Mutating a nanobody against a bacterial YCII-related domain-containing protein

The target, a YCII-related domain-containing protein: MAIIIVTPPKKLSEEDFEKAREDYQSYIKITADIENEIVVLGGEYHADAEKKLLEMGSKQENIWGGGYNLSINEVETNAMINIRTGRNDNPEILDAKIKAKFIKLTEKVLHEFI

The starting nanobody, numbered sequentially like the target: QVKLEESGGGLVQAGGSLRLSCAASGSISSIENTGWFRQAPGKEREFVADIVSDGSITYYADSVKGRFTIYRDNYKNTVYLQMNSLKPEDTAVYYCNARLKYGSDQYWGQGTQVTVSS

The two are predicted to dock like this:
């Protein structure tokens, strides 16, 4: 179970990309601070990655979860950490601007490998 | 593959209590989250409560906070929803949901009816 943290201006290395997918061959778990553009790849639970981001100074309002499905080459924008009672009452990211930021950031970090 | 069986639904008077159970079987080590959604007639299915599979973190919809408690029995692979201070607007079919650690795969139970009379 490998957790890789990509903080600007750092780029994801090939070695770290392979570590991030090691436990889930066709899927990479993604948890991101969409304001500071910090991306956590891998890990067993989105909740653990969220805790790590909070410890690093991220604001909870900016942390969103999902993943990258390597089998169909799509960003997934669904995770239980996304539930914000009264603002995002679903595991899916409902706000189109937030969803677009999450997708763009995920694609930016993974761009050389997808 | 994961199989979910709900139980504990029924008819109860407003202000009353019910406890729902969701027993999981199959590939249970693959589960990241287990929780509850509900669907009232003519409405979309809505989130109620969720618990991470190691029990460390719970999530609740605002409409149920302070009244509902989700918890798990680590030995029985069963998640419970204790529903207190029930209101007529809690009337719905309650569905257990399990989400896997990888991908968007999720599993649903058959649902259990909860009816709260005024």
């Amino acid at each position: 179970m490998a957790i890789i943290i990509v903080t600007p201006p750092k780029k994801l290395s090939e070695e770290d990309f392979e570590k991030a997918r090691e436990d889930y061959q066709s899927y990479i778990k993604i948890t991101a601070d969409i304001e500071n553009e910090i991306v956590v790849l891998g890990g067993e639970y989105h909740a653990d990655a969220e805790k790590k981001l909070l410890e690093m100074g991220s604001k909870q309002e900016n942390i969103w979860g999902g993943g990258y499905n390597l089998s169909i080459n799509e960003v997934e924008t669904n995770a239980m950490i996304n539930i914000r009672t009264g603002r995002n009452d679903n595991p899916e990211i409902l706000d189109a601007k937030i969803k677009a930021k999450f997708i763009k950031l995920t694609e930016k970090v993974l761009h050389e490998f997808i | 593959q994961v199989k979910l069986e709900e139980s504990g639904g029924g008819l109860v008077q407003a202000g009353g209590s019910l406890r729902l159970s969701c027993a999981a079987s199959g590939s249970i080590s693959s589960i990241e989250n287990t929780g509850w959604f509900r669907q009232a007639p003519g409405k979309e299915r809505e989130f109620v409560a969720d618990i991470v599979s190691d029990g460390s973190i719970t999530y609740y919809a605002d409409s149920v906070k302070g009244r509902f408690t989700i918890y798990r029995d680590n030995y029985k692979n069963t998640v419970y929803l204790q529903m207190n201070s029930l209101k007529p607007e809690d009337t719905a079919v309650y569905y257990c949901n399990a989400r896997l650690k990888y991908g968007s795969d999720q599993y649903w139970g058959q649902g259990t009816q909860v009816t709260v009379s005024s």

All structures and binding outcomes here are model predictions, and experiments might show something different.

Round 1. Against the starting design, our first incumbent, V52E/Y102I is predicted to leave the nanobody a far poorer binder. In the incumbent, V52 in CDR2 rests against target Y45, and Y102 in CDR3 lies against target Y24 and Y27. The variant yields no reliable pose, so its contacts cannot be read. A charge beside one tyrosine and the loss of an aromatic partner for two others could each do harm, but the pairing hides which matters.

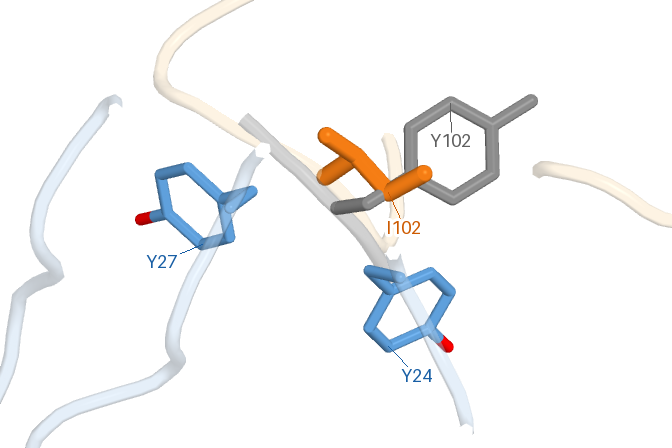
Y102I beside target Y24 and Y27, with the old side chain in gray, the new one in orange and target residues in blue. Here and below, any dashes link polar atoms that lie close in one sampled model; the discussion ignores those that don't recur across predictions.

Round 2. Adding D54N/R99D should make binding tighter. In CDR2, D54 only grazes target Y45, whereas the neutral N54 packs against it. In CDR3, R99 hydrogen-bonds to target N78 and packs against M80 and P91, while the short D99 merely brushes M80. An amide may sit more comfortably than a carboxylate against a tyrosine ring, but neither mutation can be credited alone, and the contacts lost at 99 do not explain a gain. The double mutant becomes the incumbent.

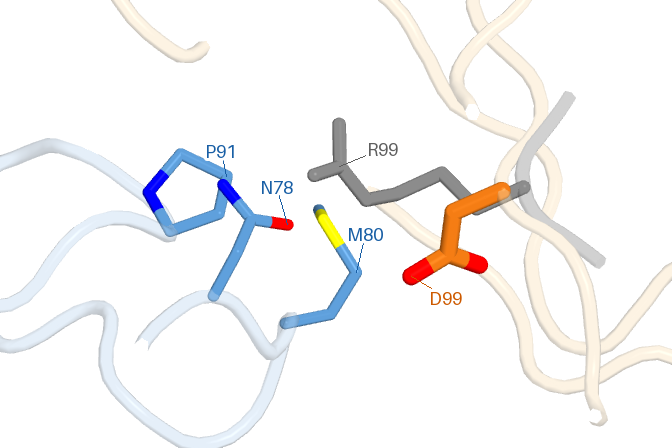
R99D with target N78, M80 and P91.

Round 3. Once Y59G/N97S is made, the predicted interaction with the target is severely undermined. Both original residues make only light contact: Y59 in CDR2 with target A47, E50 and I81, and N97 in CDR3 with target M80. The model cannot place the variant with confidence. Such faint contacts do not account for so large a loss, though replacing a tyrosine with glycine may loosen the nanobody's own structure. The incumbent stays.

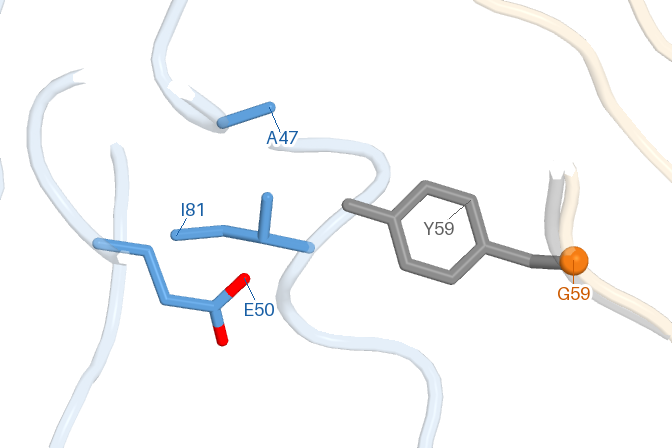
Y59G near target A47, E50 and I81, with the variant laid onto the earlier design's pose.

Round 4. With S104R, the interface is likely about as good as the incumbent's. S104 in CDR3 skims target E76 and N78. The arginine packs against both and reaches target E92 to form a salt bridge, while binder K101 gains contact with target Y24. Additional contacts need not add affinity: an exposed salt bridge may only repay the cost of shedding water and immobilizing a long side chain. Serine is kept.

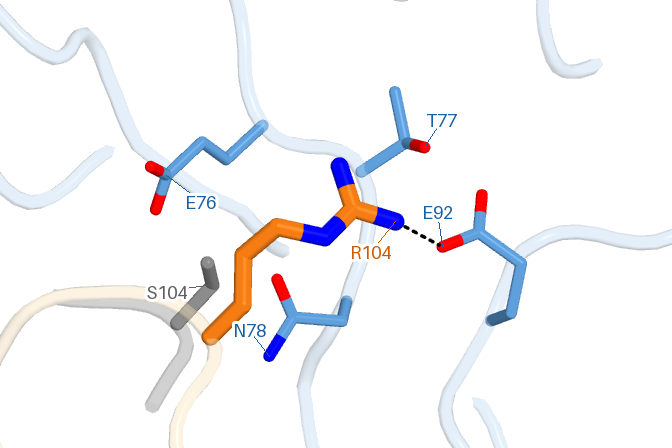
S104R with target E76, T77, N78 and E92.

Round 5. Compared with the incumbent, S53M/N54R is predicted to make a much poorer binder. These CDR2 neighbors both meet target Y45, S53 through a hydrogen bond and N54 through packing. No dependable pose emerges for the variant. Methionine lacks the serine hydroxyl, and both replacements are considerably longer, so crowding around that tyrosine is a plausible cause, though it cannot be assigned to either one. Both are discarded.

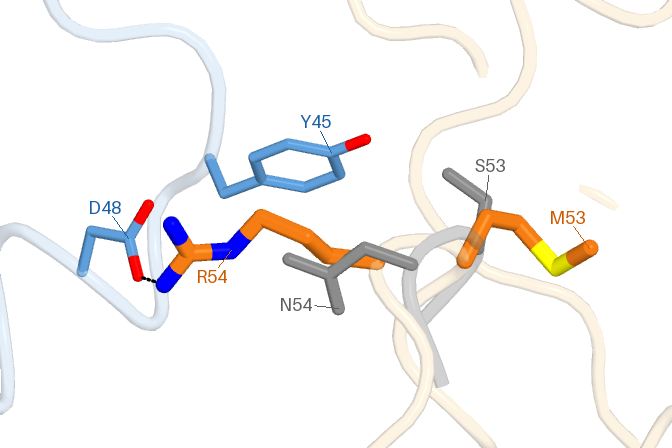
S53M and N54R near target Y45 and D48.

Round 6. Introducing S104D should weaken binding. Where the serine lightly touches target E76 and N78, the aspartate packs against E76 and hydrogen-bonds to it through the backbone. Binder K101 again picks up target Y24. However, the mutation puts a negative charge close to that of E76. Repulsion is the likely explanation, consistent with neutral serine and positive arginine both being acceptable here. S104 stays.

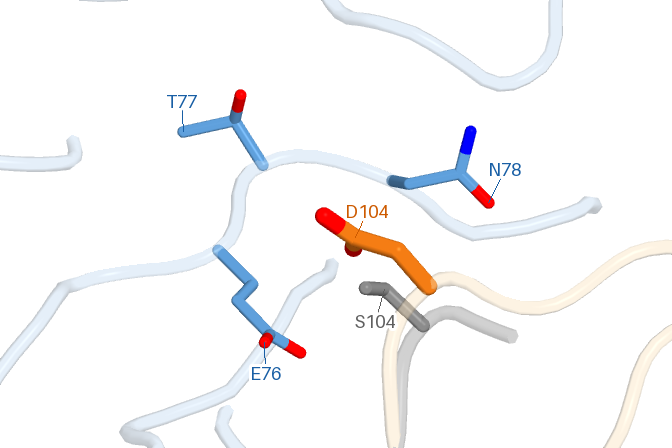
S104D with target E76, T77 and N78.

Round 7. With D50H in place, the modelled interaction is strengthened. This CDR2 position packs against target M80 both before and after, so the difference presumably lies in the quality of the contact. A carboxylate is costly to strip of water beside a nonpolar side chain, whereas a largely neutral histidine ring offers a flat face to the methionine's sulfur and methyl group. H50 joins N54 and D99 in the incumbent.

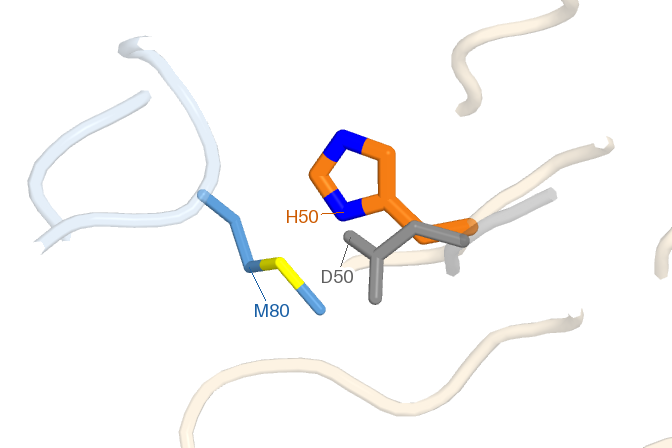
D50H against target M80.

Round 8. The interface of the G103S variant is likely on a par with the incumbent's. Glycine and serine at this CDR3 position both make only glancing contact with target Y27 and E76. Next door, binder Y102 trades its packing on target Y27 for packing on D23. The loop appears to have room for a small side chain but little use for it, and G103 remains.

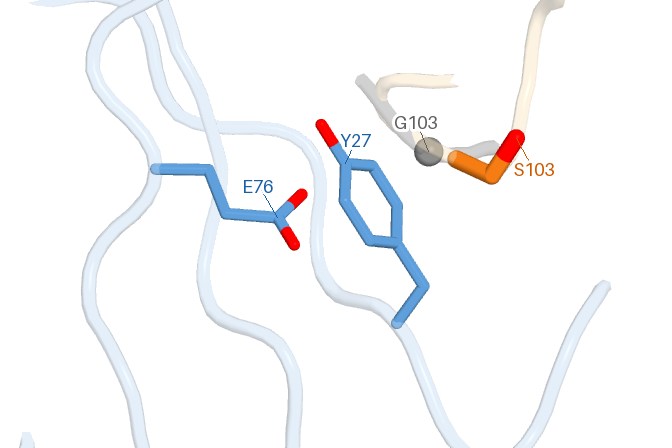
G103S near target Y27 and E76.

Round 9. Against the incumbent, L100Y is predicted to leave the nanobody essentially unchanged as a binder. L100 in CDR3 grazes target K29, and the tyrosine grazes target Y24 instead. Elsewhere, binder S53 loses its hydrogen bond to target Y45 without evident cost. Neither side chain at 100 engages the target closely, which probably explains why the larger ring earns nothing. Leucine is retained.

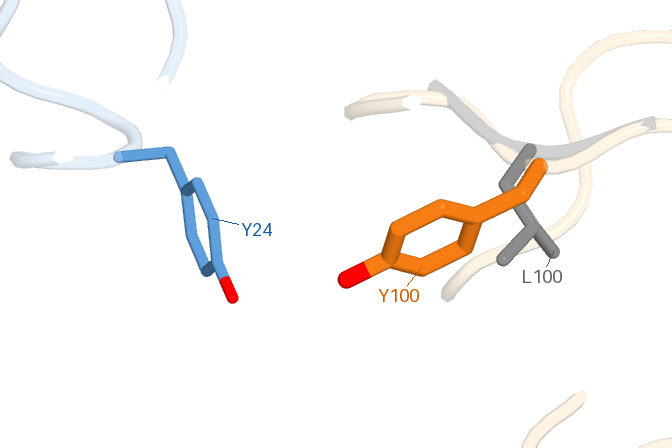
L100Y near target Y24.

Round 10. Adding N97R/Y102N should make binding weaker. N97 scarcely reaches target M80, while R97 hydrogen-bonds to target N78 and packs against P91. Binder Y102 lies against target M1, Y24 and Y27, and the smaller N102 keeps only the two tyrosines. Two hydrogen bonds also disappear, from binder S53 to target Y45 and from binder Q106 to target N78. Either mutation could be responsible, and neither is kept.

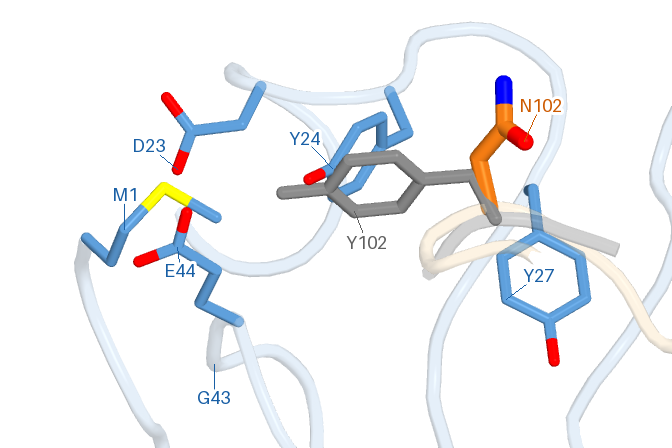
Y102N among target M1, D23, Y24, Y27, G43 and E44.

Round 11. Once Y102P is made, the computed interaction is badly undermined. Proline still packs against target Y24 and Y27 but loses M1. The backbone hydrogen bond to target K29 shifts from binder K101 to P102, and binder Q106 loses its bond to target N78. New packing, of binder K101 on target Y24 and binder S104 on target N78, does not compensate. Proline probably distorts CDR3 as well as removing a broad aromatic surface. Y102 stays.

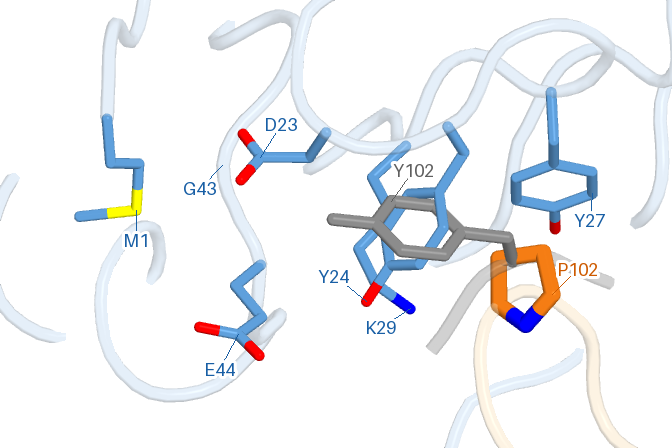
Y102P among target M1, D23, Y24, Y27, K29, G43 and E44.

Round 12. For N97R alone, the interface is likely worse than the incumbent's. The arginine again replaces a faint contact with target M80 by a hydrogen bond to N78 and packing on P91. Meanwhile binder Q106 loses its bond to target N78, binder S53 its bond to target Y45, and binder I57 its contact with target A47. The bulky side chain may displace Q106 and nudge the whole nanobody. N97 is kept, and since R97 is unfavorable by itself, round 10 cannot establish a cost for Y102N.

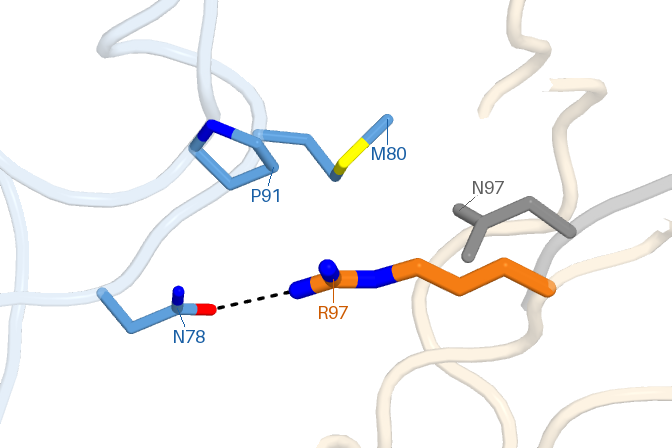
N97R with target N78, M80 and P91.

Round 13. Relative to the incumbent, K101H is predicted to give a poorer binder. K101 in CDR3 packs against target E44 and Y45, forms a salt bridge with E44, and hydrogen-bonds through its backbone to target K29. Histidine preserves the packing and the backbone bond, and adds contact with target Y24 and a hydrogen bond to the E44 backbone. Binder N54 also gains a backbone bond to target Y45. The salt bridge is gone, however, suggesting that this charge pair is worth more than all the additions. Lysine remains.

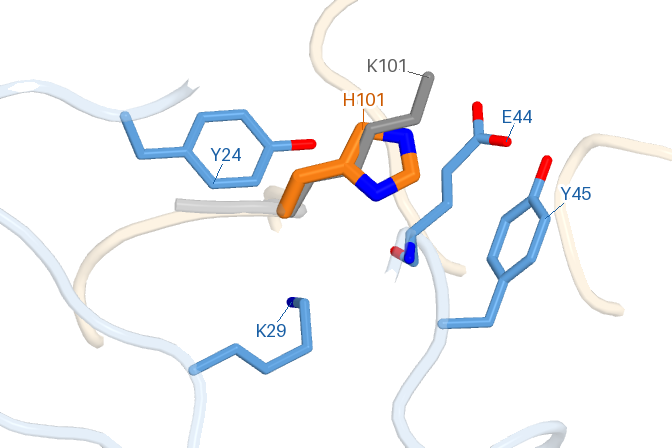
K101H with target Y24, K29, E44 and Y45.

Round 14. Introducing E32D/H50I should weaken binding drastically. E32 in CDR1 forms a salt bridge with target K29, packs against Y45, and hydrogen-bonds to both the backbone and side chain of H46. Binder H50 rests on target M80. The variant has no trustworthy pose. Aspartate keeps the charge but may be too short to reach all those partners, and branched isoleucine may fit the methionine less well than a flat ring. The effects cannot be separated, and the incumbent stands.

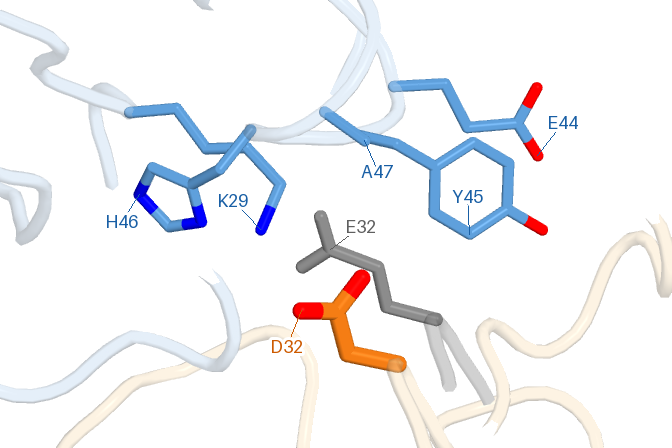
E32D with target K29, E44, Y45, H46 and A47.

Round 15. After I57A, the predicted interaction is strengthened. I57 in CDR2 packs against target A47, whereas alanine makes no persistent contact with the target. The contacts do not explain this gain. One possibility is that the branched side chain slightly obstructs the fit and that trimming it lets neighboring residues settle. A57 is carried into the incumbent.

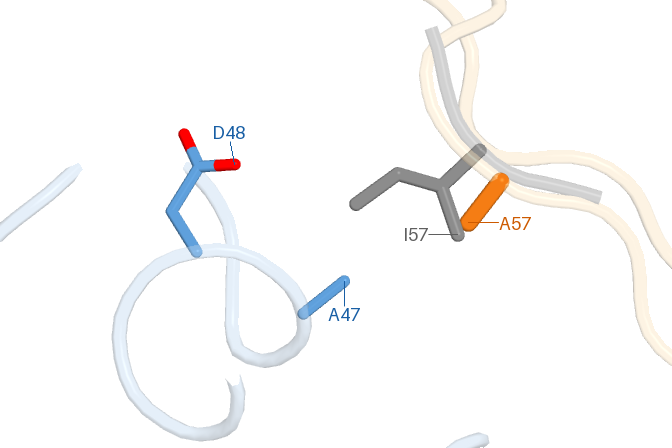
I57A near target A47 and D48.

Round 16. With E32H, the interface is likely far worse than the incumbent's. The glutamate's links to target K29, Y45 and H46 all vanish, and the nanobody adopts a different pose, in which H32 hydrogen-bonds to target E92. Histidine cannot supply the negative charge that pairs with K29. This single mutation suggests that E32 helps fix the orientation of the whole binder, so it stays.

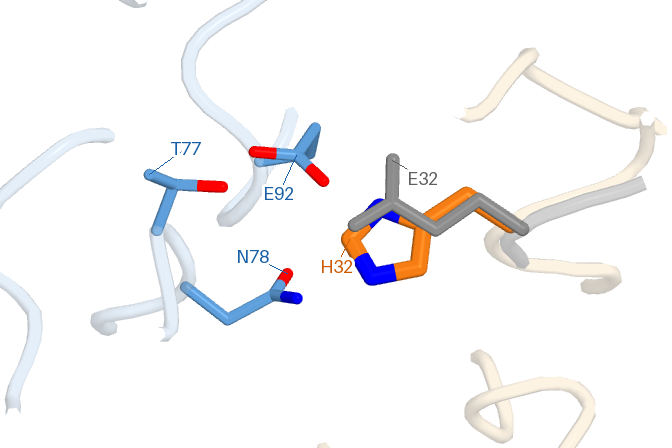
E32H with target T77, N78 and E92, with the old binder laid onto the new pose.

The best design is the round 15 incumbent, D50H/D54N/I57A/R99D, which has a confidently modelled interface and is predicted to bind far better than the starting nanobody.

Its sequence: QVKLEESGGGLVQAGGSLRLSCAASGSISSIENTGWFRQAPGKEREFVAHIVSNGSATYYADSVKGRFTIYRDNYKNTVYLQMNSLKPEDTAVYYCNADLKYGSDQYWGQGTQVTVSS

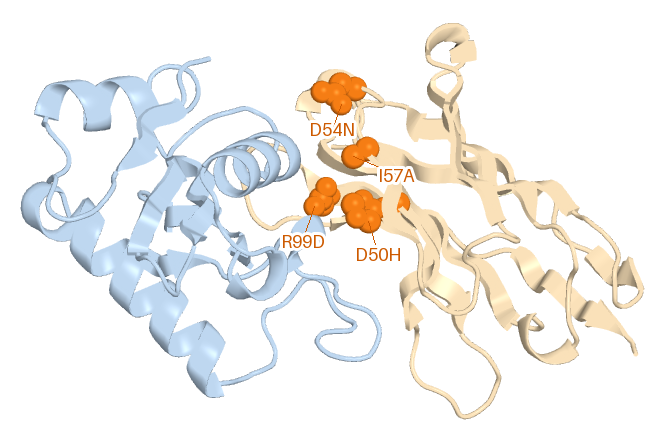
The final complex, with the target in pale blue, the binder in pale orange and the side chains that differ from the start as orange spheres.

For this target, the predictions favor two charged anchors on the binder: a glutamate at 32, reaching target K29, Y45 and H46, and a lysine at 101, paired with target E44. They also favor keeping tyrosine at 102 against target Y24 and Y27, and the compact V52, S53 and N54 around target Y45, although those three are tested only in double mutants. At target M80, which binder N33 and F37 also contact, histidine at 50 is preferred to aspartate. Binder F47 on target I83 and Y59 bonded to target E50 round out the modelled interface.

Elsewhere, the predictions favor alanine over isoleucine at binder position 57 and accept D99 in company with N54, while the changes at 100 and 103 make little difference. Position 104 takes serine or arginine, but an acid beside target E76 is disfavored. They also argue against proline at 102, arginine at 97, and histidine at either anchor. Extra contacts alone are a poor guide here, since charge pairing and fit appear to matter more.